Nanobody variants against a bacterial deaminase

The target is 2-iminobutanoate/2-iminopropanoate deaminase from Negativicoccus succinicivorans.

Target sequence: MANIITDQAPAAVGPYVQGKTANGWCYVSGQLGLDPATGELPNDAVAQLVQALTNAAAILEAAGLSKEDIVKVTLYITDMGGFQTLNEAYAEFFGATKPARTCVEVSALPKGGAVVVDVIAYDEGAQ

Starting nanobody, numbered sequentially along the chain: EVQLVESGGGVVQPGGSLRLSCAASGFSISNYNLYWYRQAAGIERELIASILTNGSTSYVDSVKGRFTISRDNSENTMYLQMNSLRAEDTGLYYCTAHEPSGPASSYVKRKRYWGQGTLVTVSS

A model of the two together, with the target as the first chain:
Amino acid sequence: MANIITDQAPAAVGPYVQGKTANGWCYVSGQLGLDPATGELPNDAVAQLVQALTNAAAILEAAGLSKEDIVKVTLYITDMGGFQTLNEAYAEFFGATKPARTCVEVSALPKGGAVVVDVIAYDEGAQ
Amino acid sequence: EVQLVESGGGVVQPGGSLRLSCAASGFSISNYNLYWYRQAAGIERELIASILTNGSTSYVDSVKGRFTISRDNSENTMYLQMNSLRAEDTGLYYCTAHEPSGPASSYVKRKRYWGQGTLVTVSS
């Protein structure tokens, strides 16, 4: 097993790592839409989703993977009423790549976030 | 045509140093993320270091502080400087180049190339 640490995504600020690899699998810690350079969270939920997905992809690239290697995405959102708009941006980010997905509404996310993205990926070519 | 060729492996005593090279031909490394993997006998290949197109580096805990990955795009070559070598560093070392994630590319698989490996043996 190996810990993935990159300056291309928000630093871990607690008792966790940005990502962890084992036997070709990569588990990425849940990503808020924080800008990795400034630490700021955009007000707009769509902007938060795009940044959270971008942060997860950056951790994957440090681990030798890319968004095409994502097997599962879990979306945590605070307002299901806004889901259609979020889903449009999500579809644009992935294009023809279609990971398995769960989306749930939660009462709160860290830092008052609107979105957290949790991904699991697998490097088929490294095995 | 398209190749990655590792070199610089060999036998070294514990505490010693080696510098591995990964020379690319048939393509330019400048637009590729570059990685070193190692494989010990009977174990799956494991990622040990990465260097992205923007120069950002990442290392696994077992090599951090001892190994340094670098790239020279003008020589089309990547390097791994390995210092303070230990017996557990023994293995076959592979380089790989992988196109980075970009805007959605729904019908073009990102290219990935692998080298053949160079053997590093750390033994007294």

All structures and binding changes here are computed predictions, not measurements.

The first candidate mutates Ser58 to Lys in CDR2. Set against the starting design, the initial reference, its predicted binding is far inferior. The serine hydrogen-bonds to the backbone of target Ile5, whereas the lysine variant has no reliable pose. A long, charged side chain may fit poorly here.

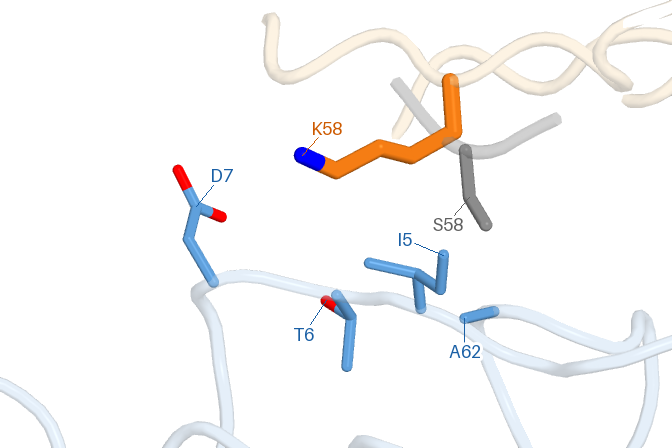
Ser58 to Lys, with the old side chain gray, the new one orange, and target Ile5, Thr6, Asp7 and Ala62 blue. Here and below, any dashes link polar atoms that lie close in one sampled model; the text counts only contacts that most of the models share.

With Ser58 to Val and, in CDR3, Arg110 to Ser, the modelled interface binds better. Valine trades the hydrogen bond for nonpolar contact with target Ala62. Ser110 gives up a salt bridge to target Glu68 but reaches that residue through its backbone, while binder Arg112 gains a hydrogen bond to the backbone of target Gly64. Either mutation could be responsible, and both enter the reference.

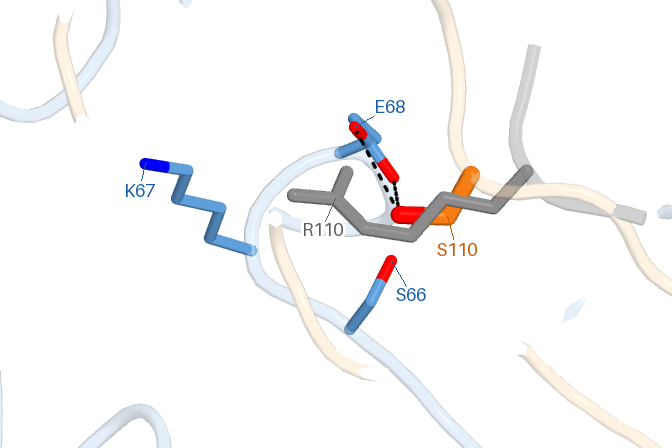
Arg110 to Ser beside target Ser66, Lys67 and Glu68.

The candidate with Ser101 to Phe and Ser106 to Thr, both in CDR3, is predicted to perform far worse than the reference. Ser101 hydrogen-bonds to target Glu61 and rests against target Lys67, while Ser106 has no stable partner. Bulk at 101 is a plausible problem, but the variant cannot be placed with confidence.

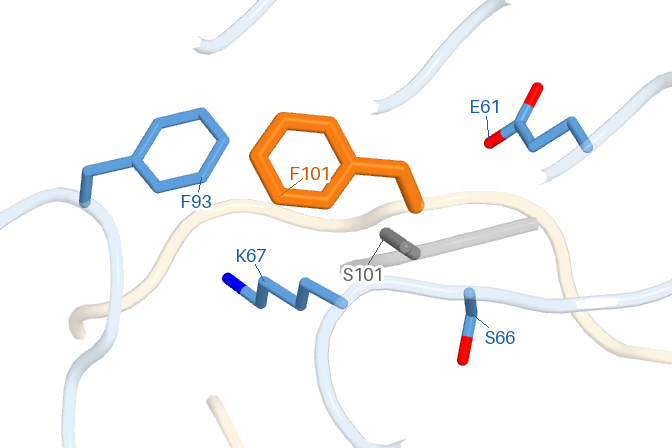
Ser101 to Phe near target Glu61, Ser66, Lys67 and Phe93.

Should CDR3 carry Ala104 to Gly and Ser110 to Thr, affinity is expected to rise. Ala104 lies against target Glu92 and Phe93, whereas glycine only grazes Phe93. Thr110 keeps the backbone hydrogen bond to target Glu68 and adds one from its hydroxyl. That bond or glycine's backbone freedom may outweigh the lost packing. Both mutations are carried forward.

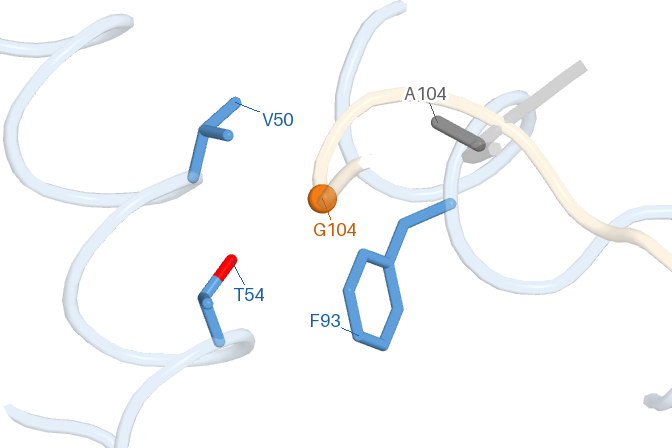
Ala104 to Gly near target Val50, Thr54 and Phe93, with the old binder overlaid on the new pose.

The predicted effect of Ser50 to Trp in CDR2 with Pro103 to Tyr in CDR3 is much weaker binding. Ser50 hydrogen-bonds to the backbone of target Ala62, and Pro103 makes no persistent contact. No dependable pose emerges. Tryptophan may be too large so near the target backbone, though losing proline could also reshape CDR3.

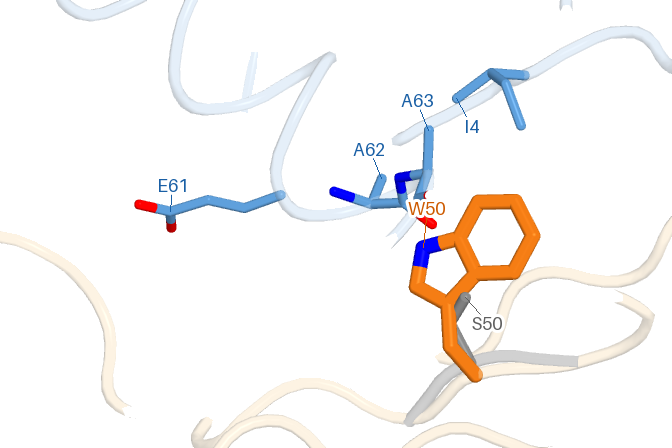
Ser50 to Trp, overlaid on the earlier pose, with target Ile4, Glu61, Ala62 and Ala63.

When the CDR3 pair His98 to Thr and Ser106 to Tyr is set against the reference, its computed binding is far inferior. His98 hydrogen-bonds to the backbone of target Gly64 and touches Leu65 beside it, and threonine holds neither. Tyr106 turns a faint contact with target Lys67 into a backbone hydrogen bond and meets target Phe93. However, the pose shifts, and binder Asn54 and Ser56 lose their hydrogen bonds to target Gln8 and Asp7, respectively.

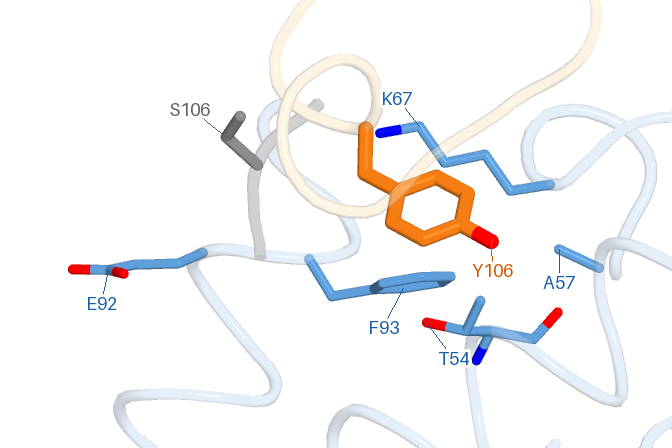
Ser106 to Tyr among target Thr54, Ala57, Lys67, Glu92 and Phe93.

With Ser56 to Tyr in CDR2 and His98 to Gln, the interface is predicted to bind far worse. Tyrosine leans on target Ile5 and Thr6 instead of bonding to Asp7, and glutamine only skims target Gly64 to Ser66. Binder Asn54 also loses its bond to target Gln8. The new packing apparently cannot replace these polar contacts.

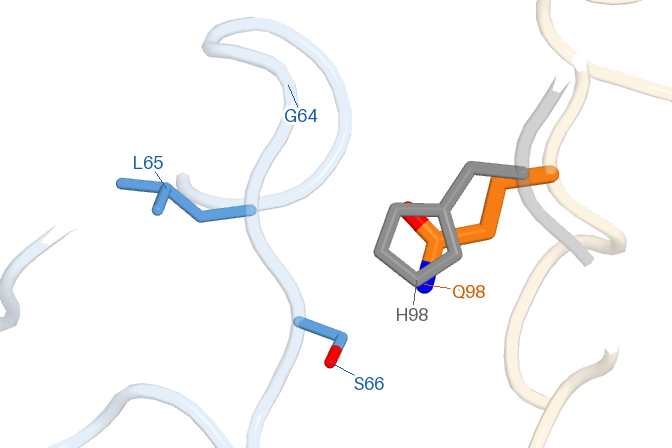
His98 to Gln beside target Gly64, Leu65 and Ser66.

The Gly104 to Trp form performs on a par with the reference in the prediction. Where glycine hardly reaches target Phe93, the indole lies against target Val50, Ala89, Glu92 and Phe93. There seems to be room for a large ring, but the added contact brings no clear benefit, so glycine stays.

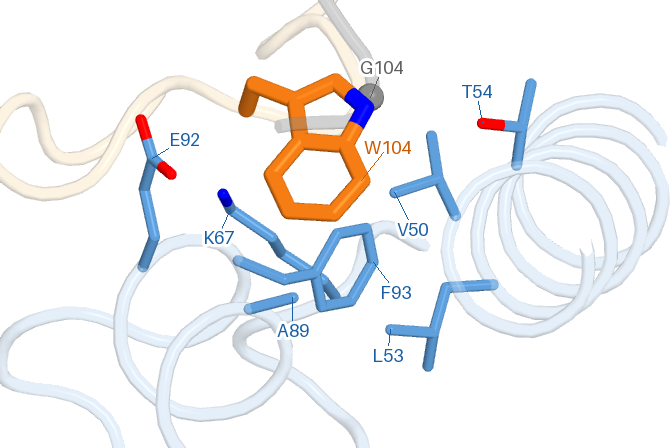
Gly104 to Trp among target Val50, Ala89, Glu92 and Phe93.

Should the binder carry Leu52 to Asp in CDR2 and Ser105 to Thr in CDR3, its predicted affinity falls sharply. Leucine lightly touches target Gln8, Glu61 and Ala62. Aspartate puts a negative charge near target Asp7, and binder Asn54 loses its bond to Gln8. Position 105 makes only glancing contacts either way, so repulsion is the likelier cause, though it is not isolated.

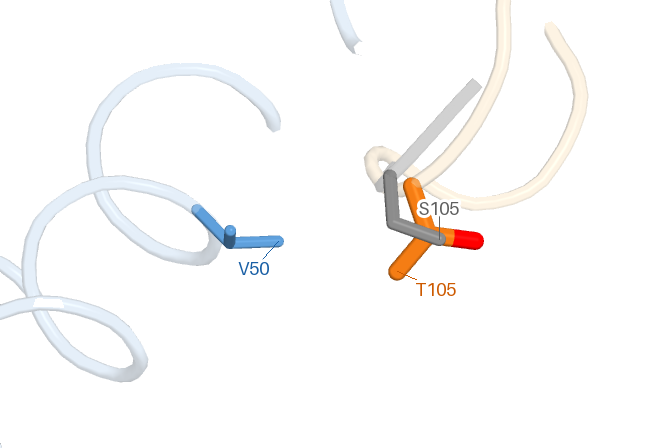
Ser105 to Thr near target Val50.

The expected effect of Ser50 to Lys with Ser106 to Asp is that binding gets much weaker. In the reference, Ser50 bonds to the backbone of target Ala62 and Ser106 brushes target Lys67. The variant has no trustworthy pose to inspect. Lysine, like tryptophan, may overcrowd position 50, but the aspartate could contribute too.

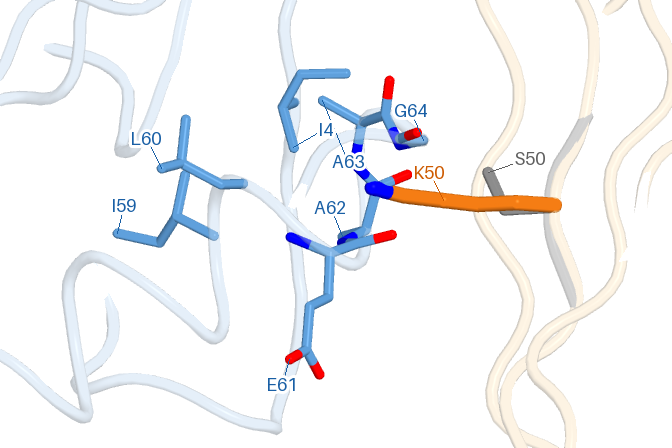
Ser50 to Lys, overlaid on the earlier pose, with target Ile4 and Ile59 through Gly64.

The Ser105 to Pro candidate is compared with the reference, and its predicted binding is superior. Serine scarcely meets target Glu92 and Phe93, whereas proline sits against Glu92. Next door, binder Ser106 gains a hydrogen bond to target Glu68 and a backbone-to-backbone bond with target Ala96. Proline's constrained ring may hold the loop in a suitable shape. This becomes the reference.

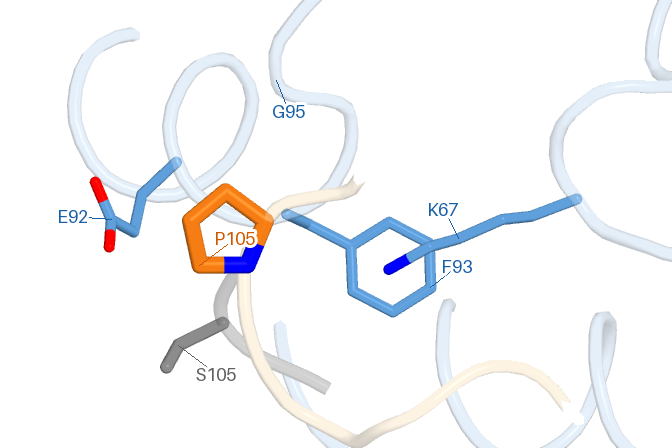
Ser105 to Pro near target Lys67, Glu92, Phe93 and Gly95, with the old binder overlaid on the new pose.

For Gly104 to Phe with Ser106 to Thr, the modelled interface binds far worse. Phenylalanine contacts target Val50 and Phe93 but loses glycine's backbone bond to target Lys67. Threonine gives up serine's contacts with target Lys67, Glu68 and Ala96. The tolerance of Trp104 points toward Thr106 as the cause, although that comparison lacks Pro105.

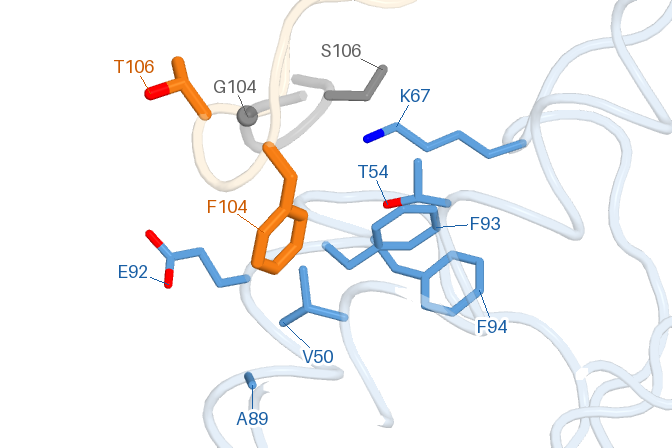
Gly104 to Phe and Ser106 to Thr near target Val50, Lys67, Glu92 and Phe93.

The form with Val58 to Ile and Ser101 to Arg is computed to perform far worse than the reference. Packing at binder position 58 moves from target Thr6 to Ala62. Arginine leaves target Lys67, lies along target Ala57 and Ala58, and forms a salt bridge with Glu61. Meanwhile, binder Asn54, Ser56 and Asp61 lose their hydrogen bonds to target Gln8, Asp7 and Asn3, suggesting that the extra bulk is accommodated at a cost elsewhere.

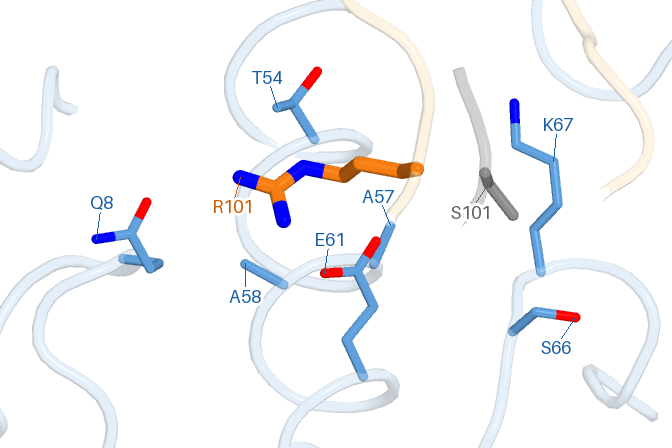
Ser101 to Arg among target Ala57, Ala58, Glu61 and Lys67.

If CDR1 carries Asn33 to Leu, affinity is expected to fall steeply. Asparagine only just reaches target Glu61, while leucine presses a nonpolar group against this charged residue. Binder Asn54, Ser56 and His98 lose their hydrogen bonds to target Gln8, Asp7 and Gly64, so the mismatch may disturb the neighbouring loops.

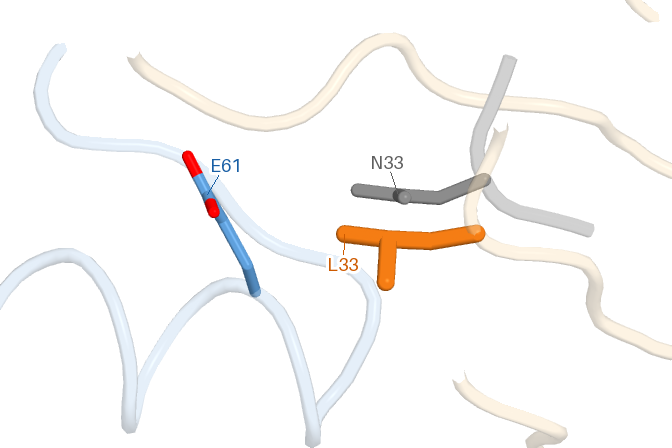
Asn33 to Leu beside target Glu61.

Set against the reference, Tyr35 to Asn in CDR1 with His98 to Met gives far inferior predicted binding. Tyrosine bonds to the backbone of target Glu61 and covers target Gly64, which the shorter asparagine hardly reaches. Methionine contacts target Gly64 and Leu65 without histidine's hydrogen bond. Binder Ser50 and Asn54 lose their bonds too. Packing again seems a poor substitute for well-placed polar groups.

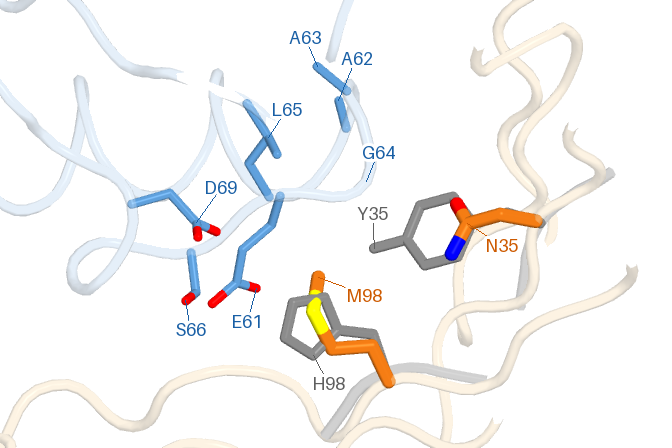
His98 to Met and Tyr35 to Asn beside target Glu61 through Ser66 and Asp69.

The best design overall carries Ser58 to Val, Ala104 to Gly, Ser105 to Pro and Arg110 to Thr. It is predicted to bind far better than the start, with a confidently modelled interface.

Final sequence: EVQLVESGGGVVQPGGSLRLSCAASGFSISNYNLYWYRQAAGIERELIASILTNGSTVYVDSVKGRFTISRDNSENTMYLQMNSLRAEDTGLYYCTAHEPSGPGPSYVKTKRYWGQGTLVTVSS

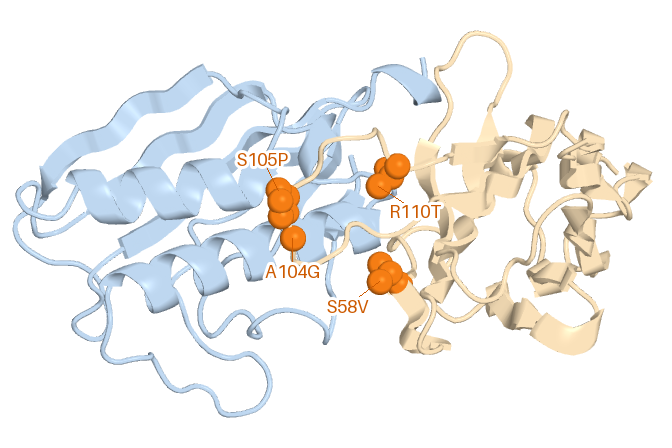
The final complex, with the target pale blue, the binder pale orange, and side chains that differ from the start as orange spheres.

Against this target, the predictions favor a binder whose Tyr35, Ser50 and His98 hydrogen-bond to the backbone of target Glu61, Ala62 and Gly64. They also favor small polar side chains at binder 54 and 56, facing target Gln8 and Asp7, with valine at binder 58. The bond from Asn54 is missing in every much weaker candidate that has a usable pose.

In CDR3, they favor serine at 101 and a compact run of Gly104, Pro105 and Ser106 along target Lys67, Glu92 and Ala96. Binder Thr110 supplies a hydroxyl for target Glu68, and binder Arg112 a positive charge for target Asp123. Of the retained mutations, only Pro105 shows its benefit in isolation.

The predictions disfavor leucine at binder 33 and lysine at 58. On the less certain evidence of paired mutations, they also disfavor bulk at 50 or 101, negative charge at 52, and replacing Tyr35, Ser56, His98 or Ser106. Extra packing is not expected to help when it costs the existing hydrogen bonds.